# Design review: a minibinder against CheD

Target, the probable bacterial chemoreceptor glutamine deamidase CheD: MKNLLDTDLPVVNLHPGELFVAQEPTLITTLLGSCVSVCLFCPKQKTGAMCHGVMPVRSDLKIEDSFRFVDTSVRYMVEILTHGDVLCPNAGLVAKIFGGADVLDVRFGPMTDGRSIGSMNITAAREALARYHVPVSVEKVGGVHGCKLFFYTHTGDVLLRRIPRSFD

Starting binder, 68 residues: KIVGILFEYDDDKLVATILLRDPETGEKSTRRAKSRRALRRALREAGFLDEDEDEDEDEDDDDDGGFQ

The predicted pose of the binder on its target:
């Protein structure tokens, strides 16, 4: 009765710094604390992609790319789903943003007055999506609890479960 | 048939893992794309690159060994 996740769909579990782009219907799952996931869905093609970003932006201009950066991950997913055609409209992509909880207190850094890493990841996701004119239809972000995400790439639906703090 | 592609960085290298499904048996498997050429081929096969993306522009010359 609780086997909603036991479907015939392929299941892909994303770890931090990973990114999956689905051509066929897929269930993508991940665990989020202060990390952020962006789920992209193309209703016309029934394709989707999801990332799991840990850090907001590549601000130090390091040479290497990494999908640990939220901005890099969003750019890569958009480029793949639009076939790299930056002159084409965004193909009707729709985004949802999840995570960014304040589960770790990193605000003791002298430069992040009042902002958590989770909050900065949320901001990075919004700014990256705006850069490509991808509308955000749902945000379930922030808070103080982690969550588990279940993204159905062929419908764009996302199921969210709160993570318990302790296991007695 | 390609279900999708998983991307990650291992050290500072982009690594792609292609998730496959046999269309007749439904059996699932994976294949790693360890080069830019292999990745571009997988993206094209999955429909994420247009068919006329040129992959062979530096592939080879017509050597002059074709005559008997």
């Amino acid at each position: 009765m609780k086997n909603l996740l036991d479907t015939d769909l392929p299941v892909v579990n994303l770890h931090p710094g990973e990114l999956f782009v689905a051509q066929e219907p897929t269930l993508i799952t991940t665990l989020l604390g202060s990390c952020v996931s962006v789920c992209l869905f193309c209703p016309k093609q029934k394709t989707g992609a999801m990332c799991h970003g840990v850090m907001p932006v590549r601000s130090d201009l390091k040479i290497e790319d990494s999908f640990r950066f939220v901005d890099t991950s969003v750019r890569y997913m958009v480029e793949i789903l639009t076939h790299g055609d930056v002159l084409c409209p965004n193909a009707g992509l729709v985004a949802k943003i999840f995570g960014g909880a304040d589960v770790l207190d990193v605000r003791f850094g002298p430069m992040t007055d009042g902002r958590s890493i989770g909050s900065m990841n949320i901001t990075a996701a919004r700014e990256a999506l705006a850069r490509y004119h991808v509308p955000v239809s749902v945000e379930k972000v922030g808070g103080v609890h982690g969550c588990k995400l279940f993204f159905y790439t062929h419908t764009g639906d996302v199921l969210l479960r709160r993570i318990p703090r302790s296991f007695d | 048939k390609i279900v999708g592609i998983l991307f990650e960085y291992d050290d500072d290298k982009l690594v792609a893992t292609i998730l496959l499904r046999d269309p007749e048996t439904g059996e699932k498997s994976t294949r790693r794309a360890k080069s830019r050429r292999a990745l571009r081929r997988a993206l094209r096969e999955a429909g994420f690159l247009d068919e006329d993306e040129d992959e062979d522009e530096d592939e080879d010359d017509d050597d002059d060994g074709g005559f008997q």

The binder's first strand pairs with the backbone of CheD Leu19, Val21, Gln23 and Glu24. Alongside lie CheD Glu18 and Phe20, and a largely hydrophobic surface running from CheD Phe67 past Tyr76 and Ile80 to His83. Below, target residues are introduced with "CheD"; all others are the binder's.

All structures and binding outcomes here are computed, not measured. Each mutant is built on and compared with the baseline, the best design so far.

## The paired strand

Val3Arg/Glu8Arg replaces a valine touching CheD Pro10 and a glutamate close to CheD Glu18. Predicted binding goes up, and this becomes the baseline. Arg3 keeps the backbone hydrogen bonds and lies against CheD Glu24, which Lys1 releases; Arg8 only grazes the target. Relief of charge repulsion is a plausible reason.

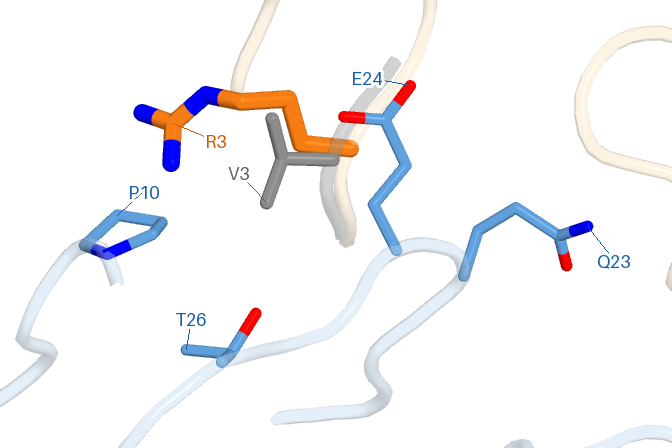
Val3Arg by CheD Pro10 and Glu24, with the old side chain gray, the new one orange and target residues blue. These views use one predicted model apiece and draw its polar contacts as dashes; the discussion ignores those that don't recur across predictions.

Gly4Ser/Leu6Arg changes a glycine skimming CheD Phe20 through Gln23 and a leucine resting on CheD Glu18 and Phe20. Computed binding is far weaker. No reliable complex emerges; serine might crowd the strand pairing, but its effect is not isolated.

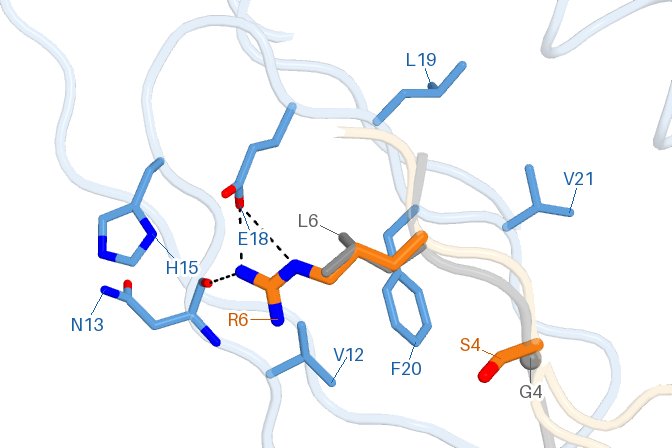
Gly4Ser/Leu6Arg near CheD Glu18, Phe20 and Val21.

Arg3Tyr/Tyr9Ile alters the contacts with CheD Glu24 and with CheD Ser66 and Phe67, respectively. Once both are in the sequence, affinity is expected to be lower. Tyr3 adds CheD Pro10 and Phe20, and Ile9 adds CheD Glu64 and Asp65. Losing the salt bridge between Arg21 and CheD Glu24 may outweigh this packing.

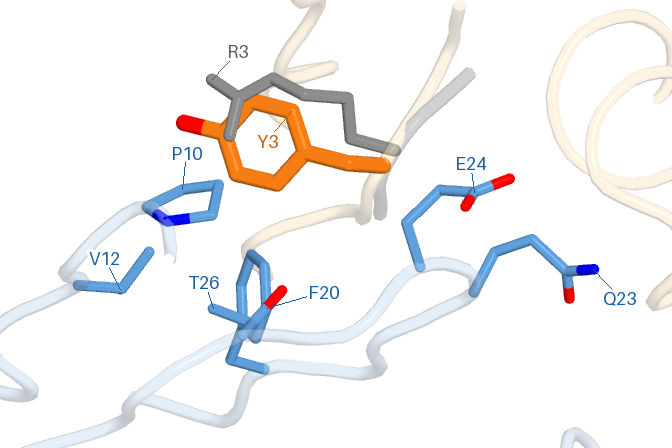
Arg3Tyr near CheD Pro10, Phe20 and Glu24.

## The hydrophobic surface and its neighbors

Phe7Met/Leu39Phe changes a ring set against CheD Leu19, Phe67, Tyr76 and Ile80, and a helix leucine brushing CheD Tyr76. The computed verdict is about neutral, so the baseline stays. Met7 trades CheD Tyr76 for Val21, and Phe39 just reaches CheD Ile80. A flexible hydrophobic chain seems able to replace the ring.

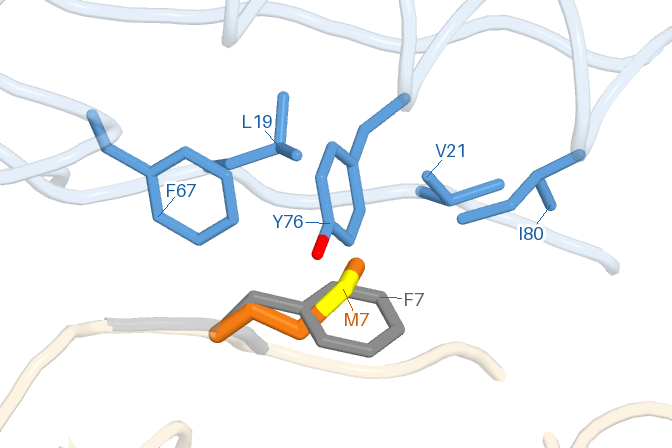
Phe7Met among CheD Leu19, Val21, Phe67 and Ile80.

Leu43Tyr/Ala46Leu/Phe48Ile enlarges helix residues lightly touching CheD Ile80 and Gln23, and replaces a loop ring nestled among CheD Val21, Ala22, Gln23, Thr47, Ile80 and Leu81. The mutant is predicted to bind far less strongly. Both helix residues now pack against their neighbors, but Ile48 reaches only CheD Ile80 and His83, probably a poor exchange for the ring's broad contact.

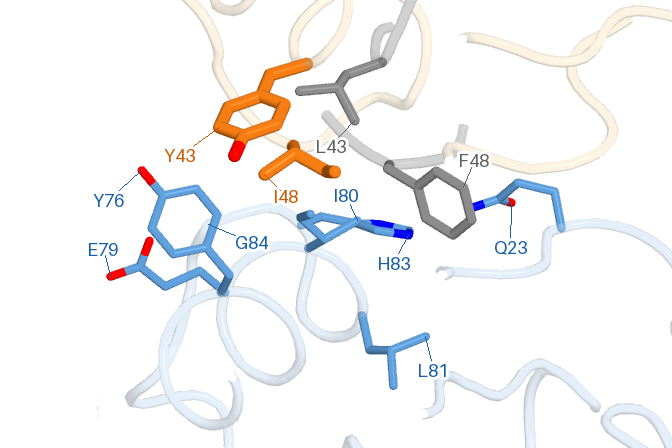
Leu43Tyr/Phe48Ile near CheD Gln23, Ile80 and His83.

Lys1Tyr/Leu6Glu/Gly47Ser affects, in order, a faint contact with CheD Glu24, packing against CheD Glu18 and Phe20, and a backbone hydrogen bond to CheD His83. As modelled, the binder may well bind far less avidly. It finds no dependable placement, and repulsion between Glu6 and CheD Glu18 is one possible cause.

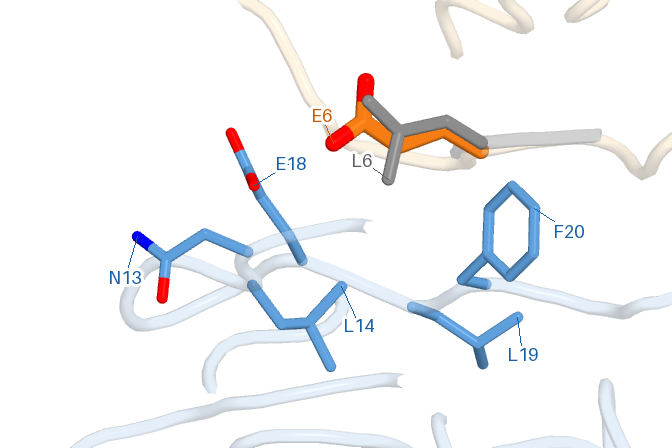
Leu6Glu beside CheD Glu18 and Phe20.

## The two faces of the sheet

Arg3Leu/Leu6Arg/Leu14Met/Ala46Val changes sheet residues touching CheD Glu24, Glu18, Phe20 and Phe67, plus the alanine near CheD Gln23. Predicted binding goes down. Arg6 gains a salt bridge to CheD Glu18 and a hydrogen bond to the CheD Asn13 backbone. However, Gly47 loses CheD His83 and Phe48 loses CheD Val21, so a disturbed loop may cancel the benefit.

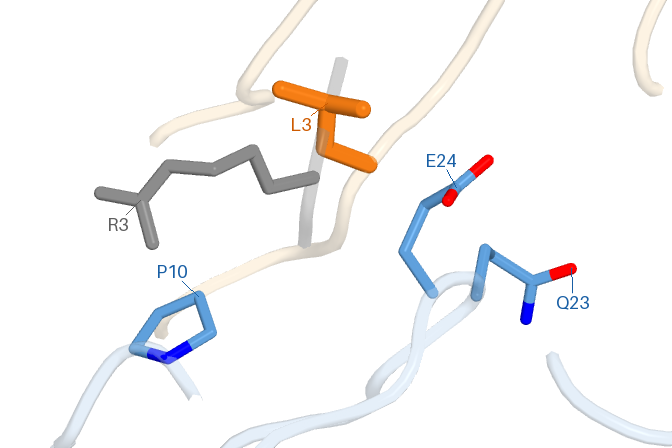
Arg3Leu near CheD Pro10, Gln23 and Glu24.

Ile5Ser/Phe7Ile shrinks the residues paired with CheD Val21 and Leu19. Modelled binding afterward is much weaker. The backbone bonds survive, but Ile7 no longer reaches CheD Phe67, Tyr76 or Ile80, suggesting that strand pairing needs side-chain support.

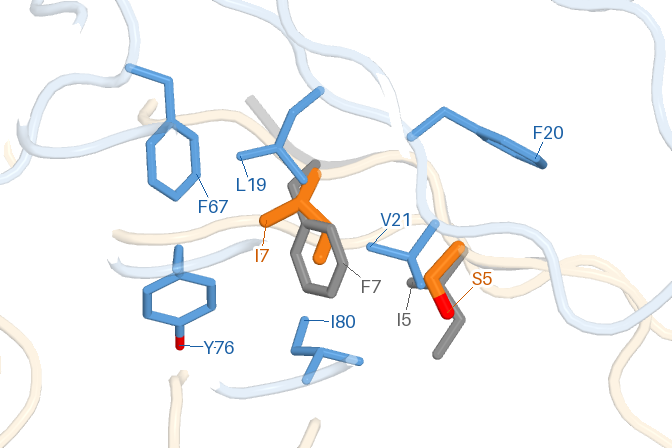
Ile5Ser/Phe7Ile with CheD Leu19, Val21, Phe67 and Tyr76.

Ile5Val/Leu19Trp/Arg21Ile changes the backbone partner of CheD Val21 and second-strand residues that touch CheD Phe20 and bridge to CheD Glu24. With these in place, predicted affinity is far lower. Trp19 adds CheD Val12, while Ile21 makes no lasting contact. The lost bridge may matter, but Lys1 forms another to CheD Glu24, so the contacts explain little.

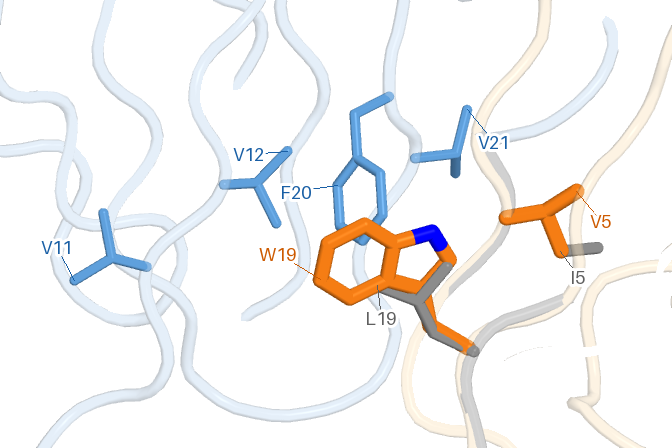
Ile5Val/Leu19Trp near CheD Val12, Phe20 and Val21.

Arg3Ile/Phe7Lys/Leu19Phe/Phe48Arg swaps residues against CheD Glu24 and Phe20, and both rings touching CheD Ile80. The predicted verdict is a large loss. Lys7 hydrogen-bonds to CheD Tyr76 but stops packing against CheD Leu19 and Ile80, and Arg48 loses steady contact. Charges probably suit this greasy surface poorly, since burying them means shedding water.

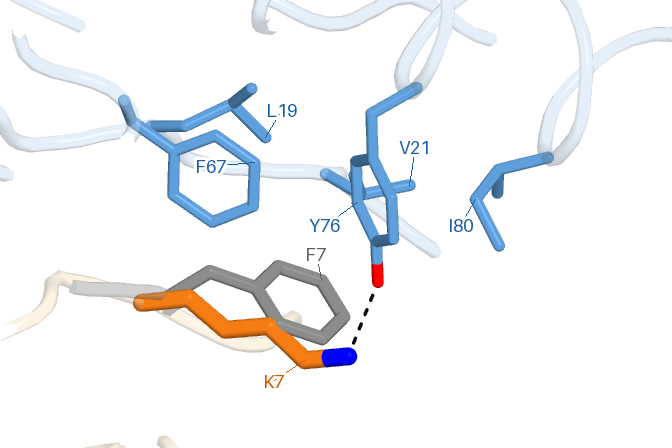
Phe7Lys among CheD Leu19, Phe67, Tyr76 and Ile80.

Arg3Lys/Leu43Ile/Ala46Lys changes the arginine on CheD Glu24 and the helix residues grazing CheD Ile80 and Gln23. This mutant is computed to bind much less strongly than the baseline. Ile43 settles on CheD Ile80 and Lys46 on CheD His83, but the first strand loses packing with CheD Glu18, Phe67 and Tyr76, perhaps because the binder shifts.

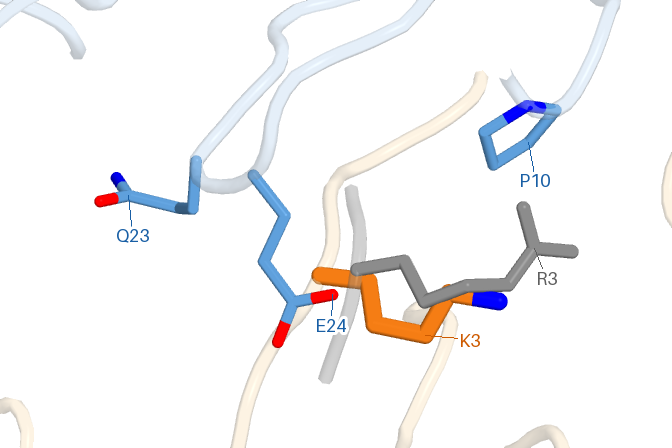
Arg3Lys beside CheD Gln23 and Glu24.

Leu6Arg/Phe7Leu/Tyr9Met/Leu14Phe replaces the leucine on CheD Glu18 and Phe20 and the residues gathered around CheD Phe67. The binder is predicted to bind more avidly, and this becomes the baseline. Arg6 again bonds to CheD Glu18 and Asn13, Leu7 and Met9 retain CheD Phe67, and Phe14 adds CheD Tyr76. Asp12 also gains a salt bridge to CheD Arg68. Since Arg6 appears in losing mutants too, the gain likely depends on the combination.

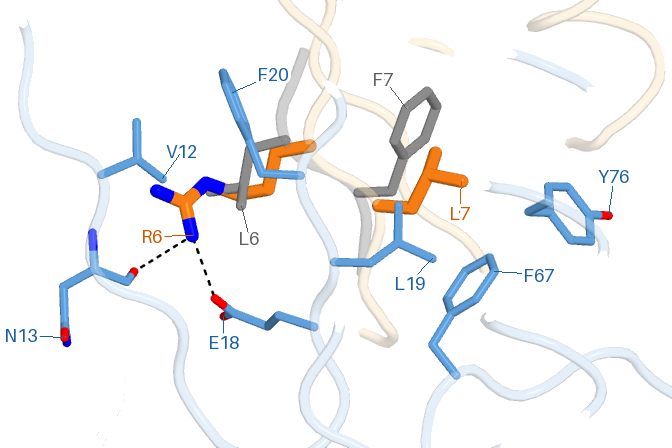
Leu6Arg/Phe7Leu with CheD Asn13, Glu18, Leu19 and Phe67.

Arg3Asn/Met9Ile/Leu19Glu/Arg40Ile changes sheet residues touching CheD Glu24, Ser66, Phe67 and Phe20, and a helix arginine with no stable partner. Computed binding falls sharply. Ile9 keeps its neighbors, but Asn3 retains only backbone bonds and Glu19 leaves CheD Phe20. Lost packing and added negative charge near an acidic site may both contribute.

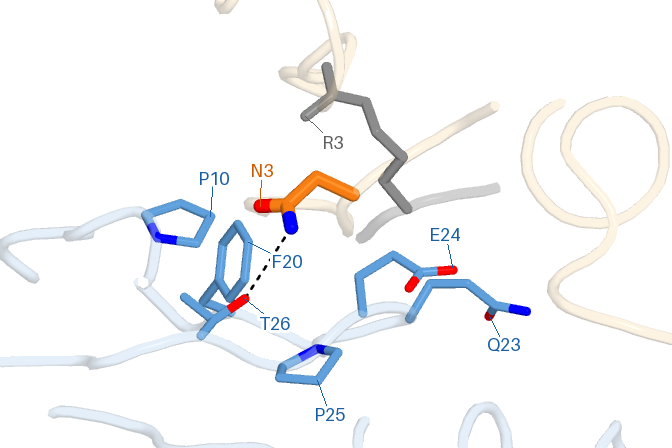
Arg3Asn near CheD Phe20, Gln23 and Glu24.

## The loops and the adjoining sheet

Ile2Thr/Asp12Glu alters a residue brushing CheD Gln23 and the loop aspartate bridged to CheD Arg68. Predicted binding is far weaker. Glu12 touches CheD Ile63 instead, and Arg6 loses CheD Phe20. The bridge may need the shorter acid, though Thr2 could also be responsible for the drop.

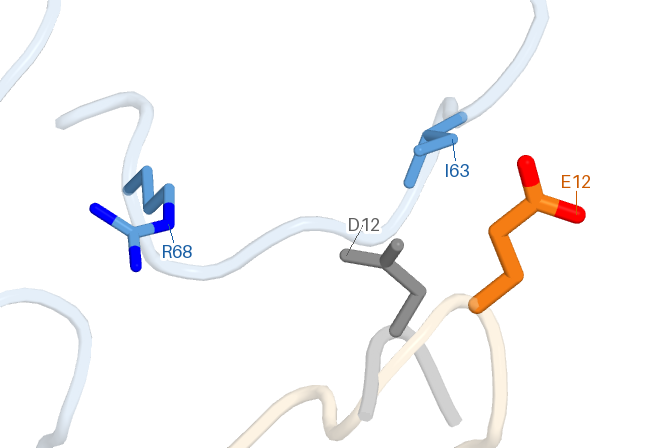
Asp12Glu with CheD Ile63 and Arg68.

Leu39Phe/Leu49Phe/Asp50Pro changes a helix residue and two loop residues, of which only Leu49 steadily touches the target, at CheD His83. Once they are in, expected affinity is higher, and the mutant becomes the baseline. Phe39 meets CheD Ile80, Phe49 spans CheD Glu79, Ile80, His83 and Gly84, and Pro50 rests on CheD Gly84. The rings probably bury more surface, while proline may stiffen the loop.

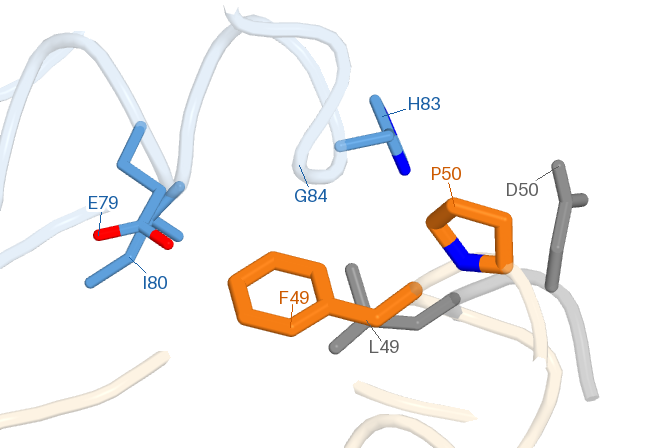
Leu49Phe/Asp50Pro by CheD Glu79, Ile80, His83 and Gly84.

Arg3Ile/Leu7Phe/Pro50Asp replaces the arginine on CheD Glu24, the leucine on CheD Leu19, Phe67 and Tyr76, and the proline on CheD Gly84. The modelled verdict is a loss. Phe7 reaches CheD Ile80, but Asp50 disengages and Phe49 gives up CheD Glu79 and Ile80, suggesting a less well seated loop.

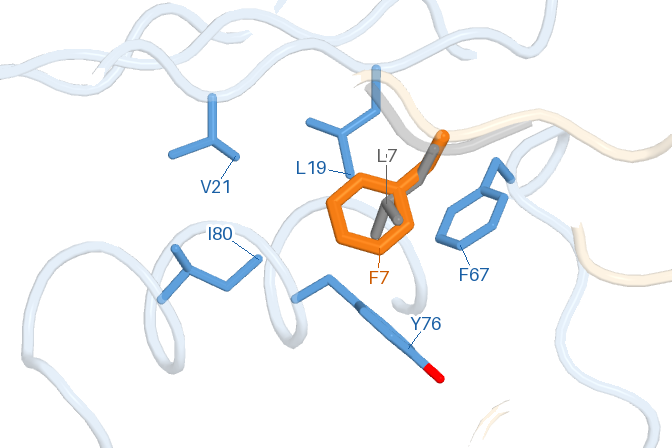
Leu7Phe among CheD Leu19, Phe67, Tyr76 and Ile80.

Ile5Val/Leu7Phe/Met9Thr/Arg21Asn changes the partners of CheD Val21 and Leu19, the methionine on CheD Ser66 and Phe67, and the bridge to CheD Glu24. The mutant is predicted to bind far less strongly. Thr9 hydrogen-bonds to the backbone of CheD Asp65 and Phe67, and Arg3 takes over the bridge. Phe49 again loses CheD Glu79 and Ile80, this time with Pro50 present, so Phe7 may compete with it.

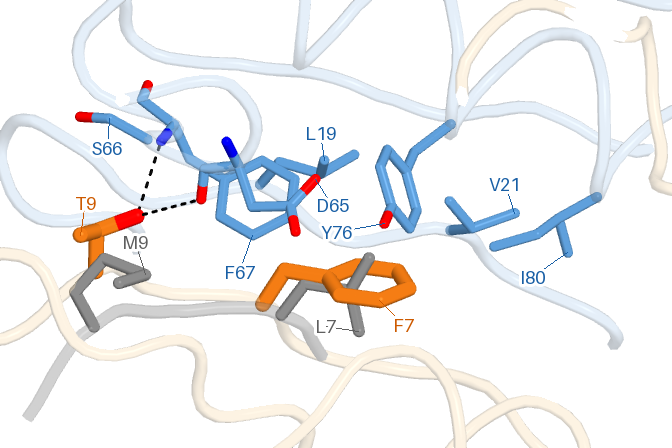
Leu7Phe/Met9Thr near CheD Asp65, Ser66, Phe67 and Ile80.

## The whole interface

The best design combines Val3Arg/Glu8Arg, Leu6Arg/Phe7Leu/Tyr9Met/Leu14Phe and Leu39Phe/Leu49Phe/Asp50Pro. It is predicted to bind far better than the start, with a confidently modelled interface.

Final binder: KIRGIRLRMDDDKFVATILLRDPETGEKSTRRAKSRRAFRRALREAGFFPEDEDEDEDEDDDDDGGFQ

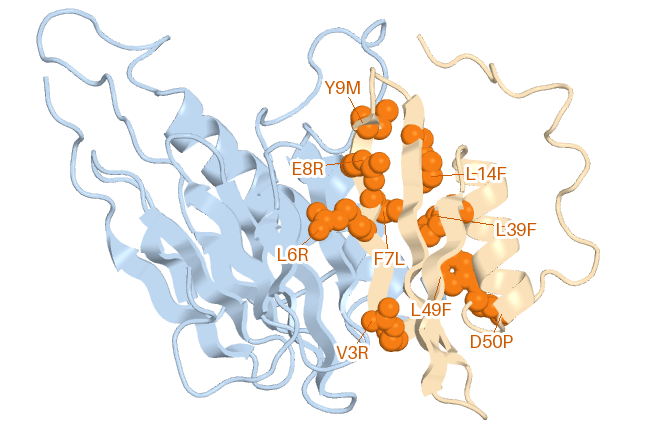
The final complex, with CheD pale blue, the binder pale orange and side chains that differ from the start as orange spheres.

The predictions favor a strand paired with CheD through binder positions 3, 5 and 7, with arginines at 3, 6, 8 and 21 near CheD Glu18 and Glu24. They favor hydrophobic side chains at 7, 9 and 14 around CheD Phe67, leucine at 19 on CheD Phe20, and phenylalanines at 39, 48 and 49 around CheD Ile80, followed by Pro50.

They disfavor mutants with acids at 6 or 19, positive charges at 7 or 48, bulkier residues at 46, or Phe7 alongside Phe49, as well as those replacing Gly4, Ile5, Asp12 or Arg21. Every mutant carries several mutations, so each single-position preference remains an inference.